The binder covered a largely hydrophobic patch on an AraC family transcriptional regulator, where a helix lies beside a sheet. Leucine, isoleucine, valine and phenylalanine side chains formed the middle of this surface, with arginines at its rim and an extended stretch of chain along one side.

Target sequence: MAVHSQKRVTQRSTNADALVETPLPPSELQAIFDALPDVVFFIKDREGRYTHVNLTLVRRLGARHREDLVGKTADQVFPSRLGGSYMVQDRRVLAGETIENQLELHLYANRTAGWCLTFKRPLRDGERVTGLVGISRDLDAPDRQHSSFARLQRAVDHMQANYNTPLRVQTLADIAEVSVAQLERLFKRVFQLTPQQLLTKLRIEEAMRLLHTDTRIAEIGQACGFSDQSAFARQFKATVGMAPRDYRALVR

The starting design, a 63-residue minibinder: MLEKFSENGAFVIGFAASQIAAKEGRELTEEVIEEVLEELSEILDISPEEFERIKKIAIRNFL

Computed backbone of the complex, before any changes:
């Protein structure tokens, strides 16, 4: 009798050529991501409590040890307006949504705010969601030395001059004399962003600048090229993690 | 018995490989992703069949 036969008694229906799906290896991934200072990594349980965090997140939150964060929710570790917004996003992911390559501006007390690309995905045991995994990477400076940058220059100049207007990706592709698919690939290589993500970034940066002034919030969305105030508020909150009115209150 | 990570686990592993390459200042190519995934495969005990799946996911999403 082989030693493994006792462990296999419970697997008789799943043996043979079937692939067995294993859970995410959380401790090993946490250790890998500890070496990546430009990447945030975390896992949360069904209640939105951190179970794993990399050292990058620990440092950005001003904590000394992972244990200061583990077992806590976003509203316990971030300022309340920001933490509440992250909890709403987390509930959507725990309900089965994914956050895919989302442009975000992360506001941390102990560092300069930084543009990031965020992914959040539900973790499952069968069909049951057991938690979520989140990763964010800092946005790098554009690679102006890339051989393809010159092909994009006129499209980027047009975009910087016209972000506050309705701007079609096809228009940028025509200016760069490439297909939309080629434009997307070039943008990914040079900016690590889609053309739409760069447009959104430019609009949100201007909106943040105007939020430091007395400009009425209703006017800011239109001035930045958003189609209406609801679209502006939704996009600003998705990107910055709080409503425009809450951001203004924070920075004034 | 063959084991595989969930689709989302494989995605996170591919993401880790892409970011390790970026940290090293390397151009993100199929060859570089493959080299980094080879290192990760020993840490994460990735089977040869699973390795090819993760590489494909990483190329599609991060290259």
């Amino acid at each position: 009798m082989a030693v493994h036969s006792q462990k296999r008694v419970t697997q008789r229906s799943t043996n043979a050529d079937a692939l067995v799906e294993t859970p995410l290896p959380p401790s090993e991934l946490q250790a890998i991501f500890d070496a990546l200072p430009d990447v945030v990594f975390f896992i949360k349980d069904r209640e939105g409590r951190y179970t794993h965090v990399n050292l990058t997140l620990v440092r950005r939150l001003g904590a000394r040890h992972r244990e200061d964060l583990v077992g806590k929710t976003a509203d316990q570790v971030f300022p309340s307006r920001l933490g509440g917004s992250y909890m709403v996003q987390d509930r959507r992911v725990l309900a089965g949504e994914t956050i895919e390559n989302q442009l975000e501006l992360h506001l941390y007390a102990n560092r300069t705010a930084g543009w990031c690309l965020t992914f959040k995905r539900p973790l499952r045991d069968g069909e049951r969601v057991t938690g979520l995994v989140g990763i964010s990477r800092d946005l790098d400076a554009p690679d102006r030395q890339h051989s393809s940058f010159a092909r994009l220059q006129r499209a980027v100049d047009h975009m910087q001059a016209n972000y506050n207007t309705p701007l079609r990706v096809q228009t940028l592709a025509d200016i760069a004399e490439v297909s939309v698919a080629q434009l997307e690939r070039l943008f990914k290589r040079v900016f690590q962003l889609t053309p739409q993500q760069l447009l959104t970034k430019l609009r949100i940066e201007e909106a943040m600048r105007l939020l430091h002034t007395d400009t009425r919030i209703a006017e800011i969305g239109q001035a930045c090229g958003f189609s209406d105030q609801s679209a502006f508020a939704r996009q600003f909150k998705a990107t910055v993690g709080m409503a425009p009115r809450d951001y203004r209150a924070l920075v004034r | 018995m063959l084991e595989k990570f969930s689709e989302n686990g494989a995605f996170v592993i591919g993401f880790a490989a892409s970011q390790i390459a970026a940290k090293e200042g390397r151009e993100l190519t199929e060859e570089v992703i493959e080299e980094v995934l080879e290192e990760l495969s020993e840490i994460l005990d990735i089977s040869p069949e699973e390795f090819e799946r993760i590489k494909k996911i990483a190329i599609r999403n991060f290259l």

The binder's first helix lay across the patch, presenting Asn8, Phe11, Val12, Phe15 and Ala16, while a short strand ran beside the target's Glu21 and Thr22. Each design below was made from the working design, meaning the best one so far, and compared with it. All structures and outcomes here were predicted by computation, not measured.

## Design 1: Glu3 and Asn61

With swaps of glutamate 3 to serine and asparagine 61 to isoleucine in place, predicted binding was weaker than for the starting design. The binder's Glu3 had made no steady contact, and its Asn61 had only grazed the target's Glu100 and Lys188. The variant could not be placed reliably on the target, and neither swap could be blamed alone. Both were dropped.

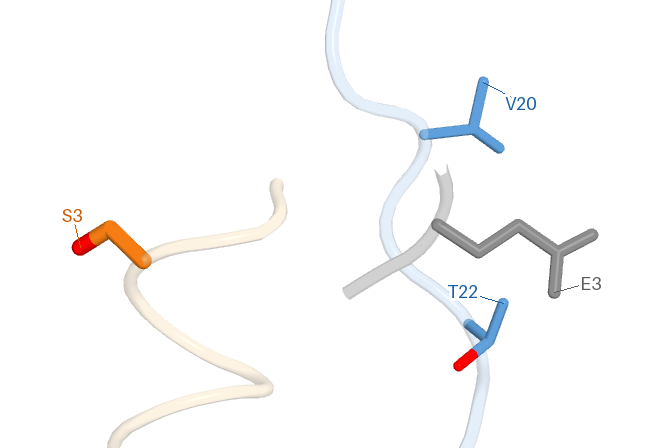
Glutamate 3 to serine, laid onto the earlier pose, with the old side chain in gray, the new one in orange and the target's Val20 and Thr22 in blue. In every panel, a dashed line is a polar contact in that particular model; the description keeps to bonds found in a majority of the models.

## Design 2: Phe11

After a swap of phenylalanine 11 to threonine, the binder showed a loss in predicted affinity. The ring had rested against the target's Phe119 and Arg121, and without it the model found no convincing arrangement for the complex. A small, polar side chain probably could not cover the same surface, so Phe11 stayed.

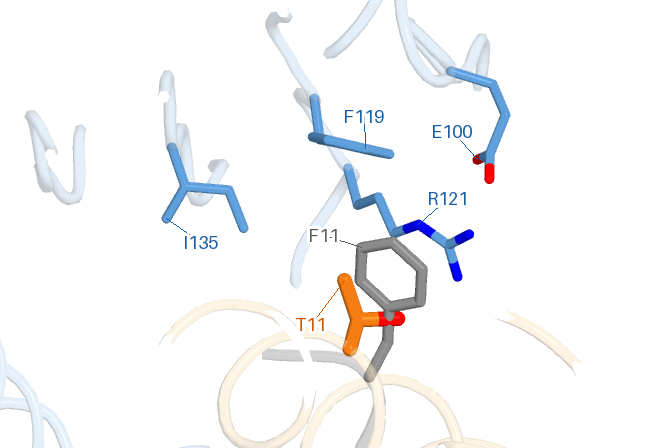
Phenylalanine 11 to threonine, laid onto the earlier pose beside the target's Phe119 and Arg121.

## Design 3: Glu3

The outcome of swapping glutamate 3 to lysine was a large gain in predicted binding. Where glutamate had lacked a steady partner, lysine leaned against the target's Thr22, and the binder's Ser6 gained a backbone hydrogen bond to that same residue. Lysine's long hydrocarbon stem may have helped settle the strand, and its positive charge may have suited a stretch of target that includes Glu21. This became the working design.

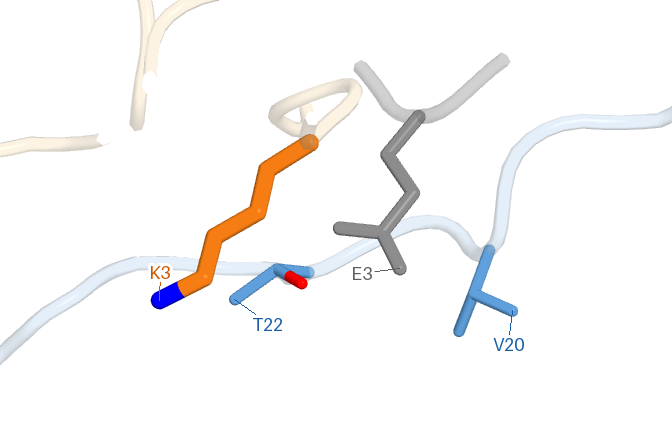
Glutamate 3 to lysine, with the target's Val20 and Thr22.

## Design 4: Asn8 and Gly9

The variant with asparagine 8 to aspartate and glycine 9 to phenylalanine was predicted to bind far less avidly than the working design. The binder's Asn8 had hydrogen-bonded to the target's Arg121 and the backbone of Pro122, while Gly9 had lightly brushed the target's Leu24.

No trustworthy bound structure emerged. Aspartate lacks asparagine's hydrogen-bond donor, and a ring in place of glycine could have crowded the interface, so either swap might have been responsible. Neither was kept.

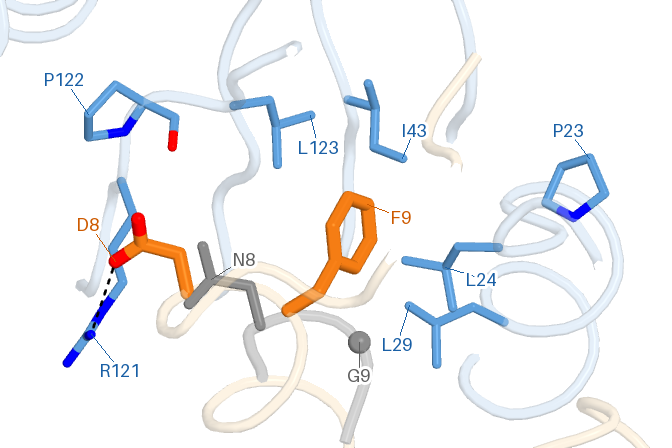
Asparagine 8 to aspartate and glycine 9 to phenylalanine, with target residues including Leu24, Arg121 and Pro122.

## Design 5: Lys23

Had a swap of lysine 23 to phenylalanine been adopted, the target would have been held more weakly, according to the prediction. Lysine had touched the target's Leu36 and donated a hydrogen bond to the backbone of its Ala35. Phenylalanine kept the Leu36 contact and reached the target's Pro37, but could not form that bond. The extra packing apparently did not repay the loss, and Lys23 remained.

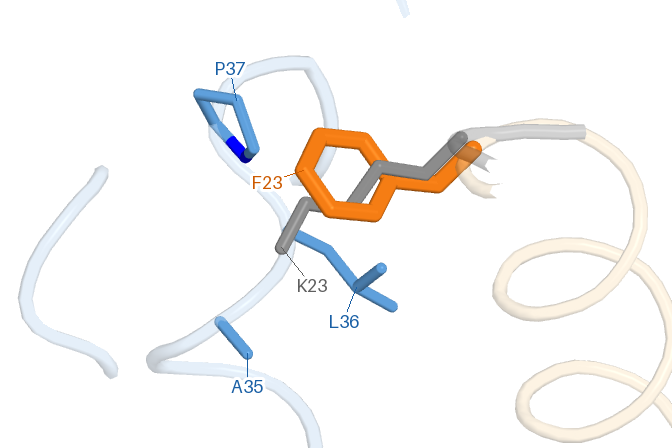
Lysine 23 to phenylalanine, with the target's Ala35, Leu36 and Pro37.

## Design 6: Phe15

With phenylalanine 15 swapped to valine, computed binding was far weaker than for the working design. The ring had sat at the heart of the patch, among the target's Phe33, Phe119, Ile135 and Arg137. The variant had no dependable placement and was set aside. Valine is hydrophobic too, but was probably too short to bridge the target's helix and sheet.

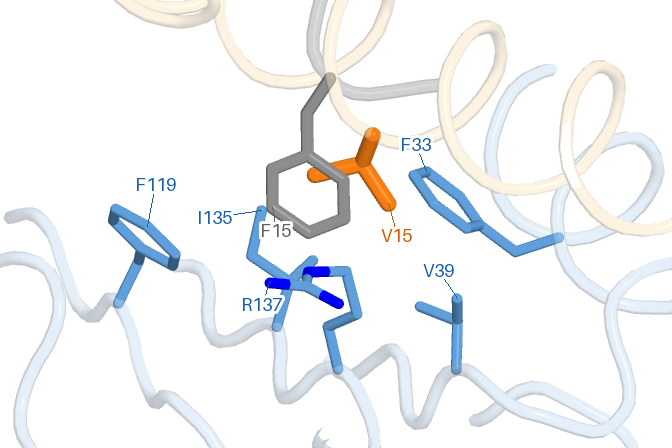
Phenylalanine 15 to valine, laid onto the earlier pose among the target's Phe33, Phe119, Ile135 and Arg137.

## Design 7: Phe15

After a swap of phenylalanine 15 to methionine, the binder lost predicted affinity relative to the working design. Methionine still reached the target's Phe119 and Ile135 but gave up its Phe33 and Arg137. A long, flexible chain seemed to fill this site better than valine had, though less fully than a broad, flat ring. Phe15 was retained.

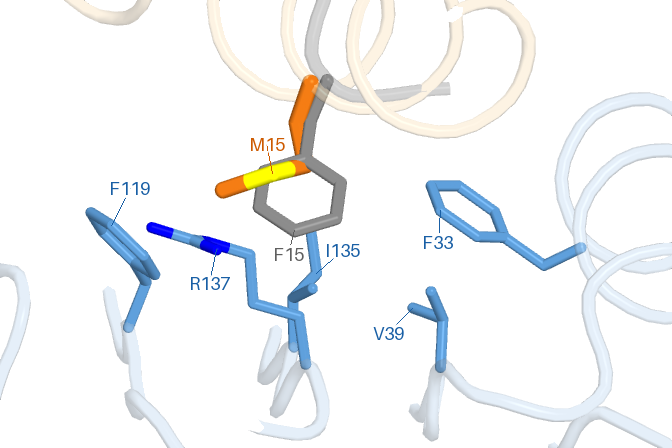
Phenylalanine 15 to methionine, with the target's Phe33, Phe119, Ile135 and Arg137.

## Design 8: Ala16

The result of swapping alanine 16 to isoleucine was a large loss of modelled binding. Alanine's methyl group had fitted against the target's Phe33, whereas the isoleucine variant could not be positioned with any certainty. An alanine facing the target often marks a close approach, and a bulky, branched replacement may have pushed the helices apart. Ala16 stayed.

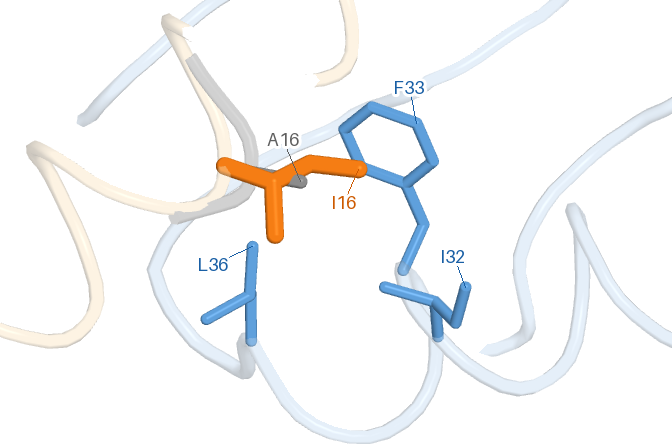
Alanine 16 to isoleucine, with the target's Ile32, Phe33 and Leu36.

## Design 9: Asn8 and Phe62

The variant with asparagine 8 to histidine and phenylalanine 62 to leucine was expected to bind far less avidly than the working design. It yielded no reliable complex and was discarded. The binder's Phe62 had made no steady contact, so suspicion fell on position 8, where histidine may not have reproduced the hydrogen bonds to the target's Arg121 and Pro122. Still, the swaps were not separated, and Phe62 could have mattered to the binder's own fold.

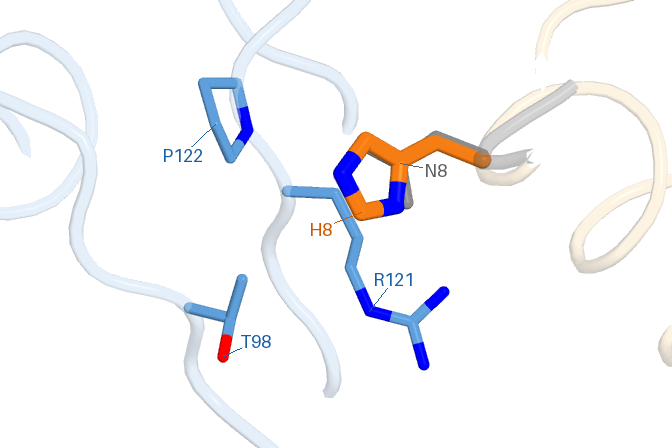
Asparagine 8 to histidine, with the target's Thr98, Arg121 and Pro122.

## Design 10: Ala22

With alanine 22 swapped to lysine, the target was predicted to be held more tightly. Alanine had had no consistent partner, but lysine stretched out to form a salt bridge with the target's Asp140. It also came near the target's positively charged Arg137, a cost that the bridge seemed to outweigh.

Elsewhere, the binder's Lys4 picked up contact with the target's Glu21, and the binder's Ser6 shifted its backbone hydrogen bond from the target's Thr22 to Pro23. The working design now carried Lys3 and Lys22.

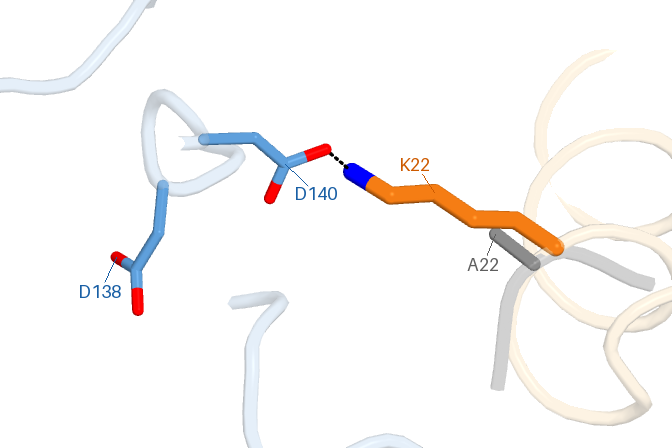
Alanine 22 to lysine, with the target's Asp138 and Asp140.

## Design 11: Gly9

With a swap of glycine 9 to alanine in place, predicted binding was about the same as for the working design. Glycine had only skimmed the target's Pro23 and Leu24, and the added methyl group settled against Leu24. In exchange, the binder's Lys4 left the target's Glu21, and the binder's Ser6 lost its hydrogen bonding to the target's Pro23. These effects may have cancelled out, and glycine was kept.

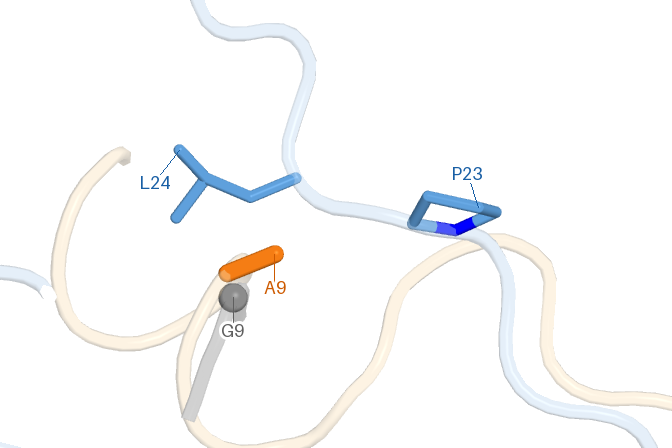
Glycine 9 to alanine, with the target's Pro23 and Leu24.

## Design 12: Phe11

After a swap of phenylalanine 11 to leucine, the binder showed lower computed affinity than the working design. Leucine held on to the target's Phe119 but not its Arg121. The binder's Val12 gained contact with the target's Phe119 and Ile135, while the binder's Phe5 and Ile20 parted from the target's Thr22 and Leu36, respectively. Hydrophobicity alone appeared insufficient, perhaps because a ring offers arginine a flat face to lie against. The swap was dropped.

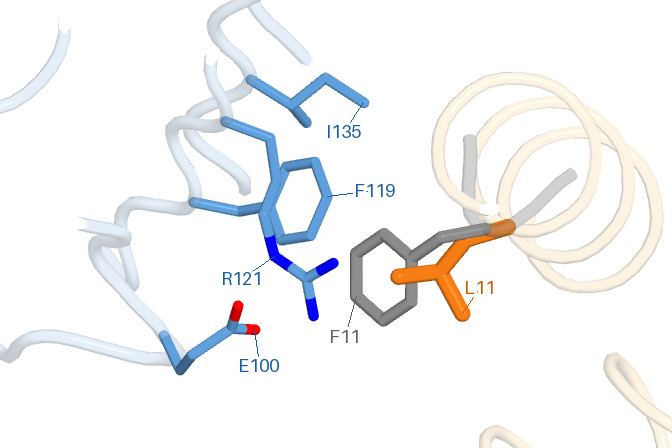
Phenylalanine 11 to leucine, with the target's Glu100, Phe119, Arg121 and Ile135.

## Design 13: Ile13

The outcome of swapping isoleucine 13 to valine was a loss of predicted binding. Both side chains made only glancing contact with the target's Leu29, so local contacts did not explain it. Farther away, the binder's Gln19 gained contact with the target's Leu36, but the target's Val20 lost its packing with the binder's Met1 and its backbone hydrogen bonds to the binder's Leu2 and Lys4. Ile13 may have supported that strand indirectly, and it stayed.

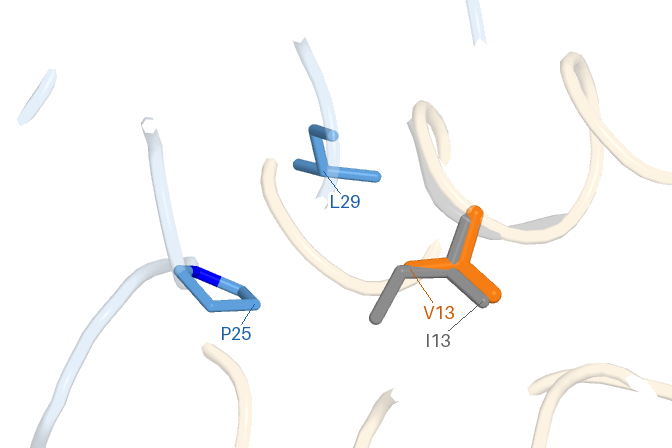
Isoleucine 13 to valine, with the target's Pro25 and Leu29.

## Design 14: Phe11

The phenylalanine 11 to valine variant was predicted to bind far less avidly than the working design. Like the ring, valine touched the target's Phe119 and Arg121, so those contacts did not account for so large a drop. The binder's Val12 gained the target's Ile135, but the binder's strand lost contacts with the target's Val20 and Glu21. A smaller side chain may have changed how the whole binder sat. Phe11 was kept.

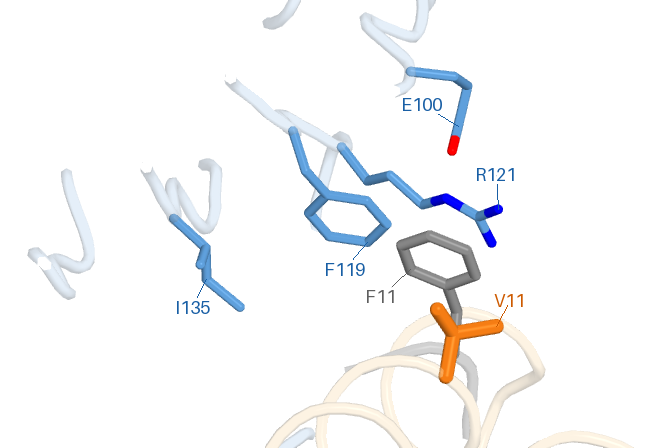
Phenylalanine 11 to valine, with the target's Glu100, Phe119, Arg121 and Ile135.

## Design 15: Phe5 and Lys23

With swaps of phenylalanine 5 to tyrosine and lysine 23 to arginine, the target was expected to be held more tightly. Tyrosine kept the old ring's contacts with the target's Thr22 and Pro25 and added Leu24. Arginine preserved lysine's hydrogen bond to the target's Ala35 and contact with Leu36, while also reaching Pro37.

The binder also gained backbone hydrogen bonds to the target's Ala18 and Thr22, although its own Val12, Ile20 and Leu44 each lost some packing. Both swaps plausibly extended existing interactions, but neither could be credited alone. Both were carried forward.

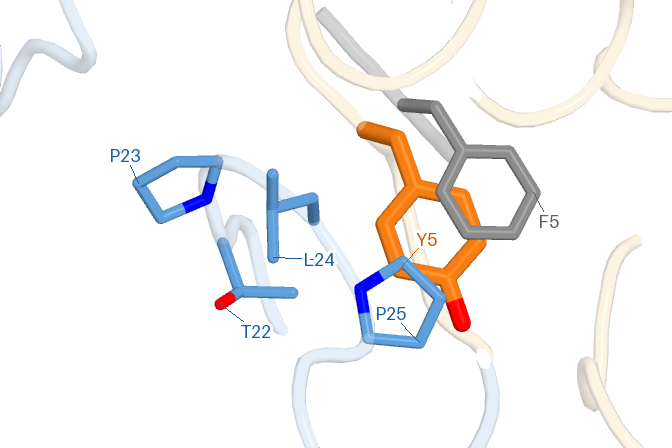
Phenylalanine 5 to tyrosine, with the target's Thr22, Pro23, Leu24 and Pro25.

## What the predictions favored

Design 15 was the best overall, combining Lys3, Tyr5, Lys22 and Arg23. Its interface was confidently modelled, and its predicted binding was far stronger than the starting design's.

Final sequence: MLKKYSENGAFVIGFAASQIAKREGRELTEEVIEEVLEELSEILDISPEEFERIKKIAIRNFL

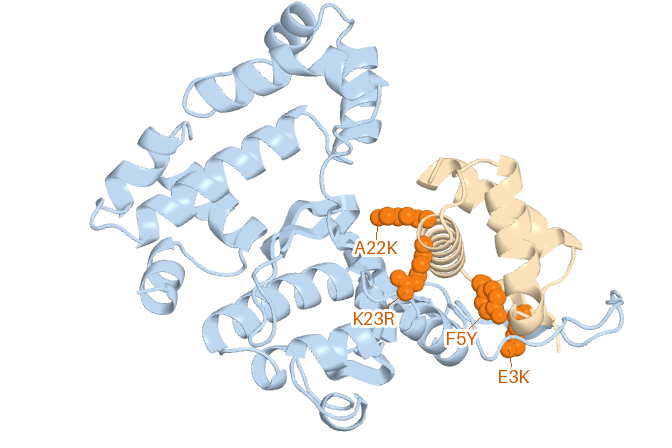
The whole final complex, with the target in pale blue, the binder in pale orange and the side chains that differ from the start as orange spheres.

At the center, the predictions favored aromatic rings at binder positions 11 and 15, the first against the target's Phe119 and Arg121 and the second among its Phe33, Ile135 and Arg137. Around them, the binder did best with a small Ala16, isoleucine at 13, and glycine or alanine at 9. Its hydrogen-bonding Asn8 also looked worth keeping, though it was never changed alone.

At the edges, they favored a binder strand paired with the target's backbone, carrying lysine at 3 and an aromatic residue at 5. Binder position 22 suited a lysine able to reach the target's Asp140, and position 23 a long hydrogen-bond donor for the backbone of the target's Ala35. The swaps to avoid were those that traded either central ring for a nonaromatic side chain, added bulk at 16, shortened 13 or gave up the hydrogen bond at 23.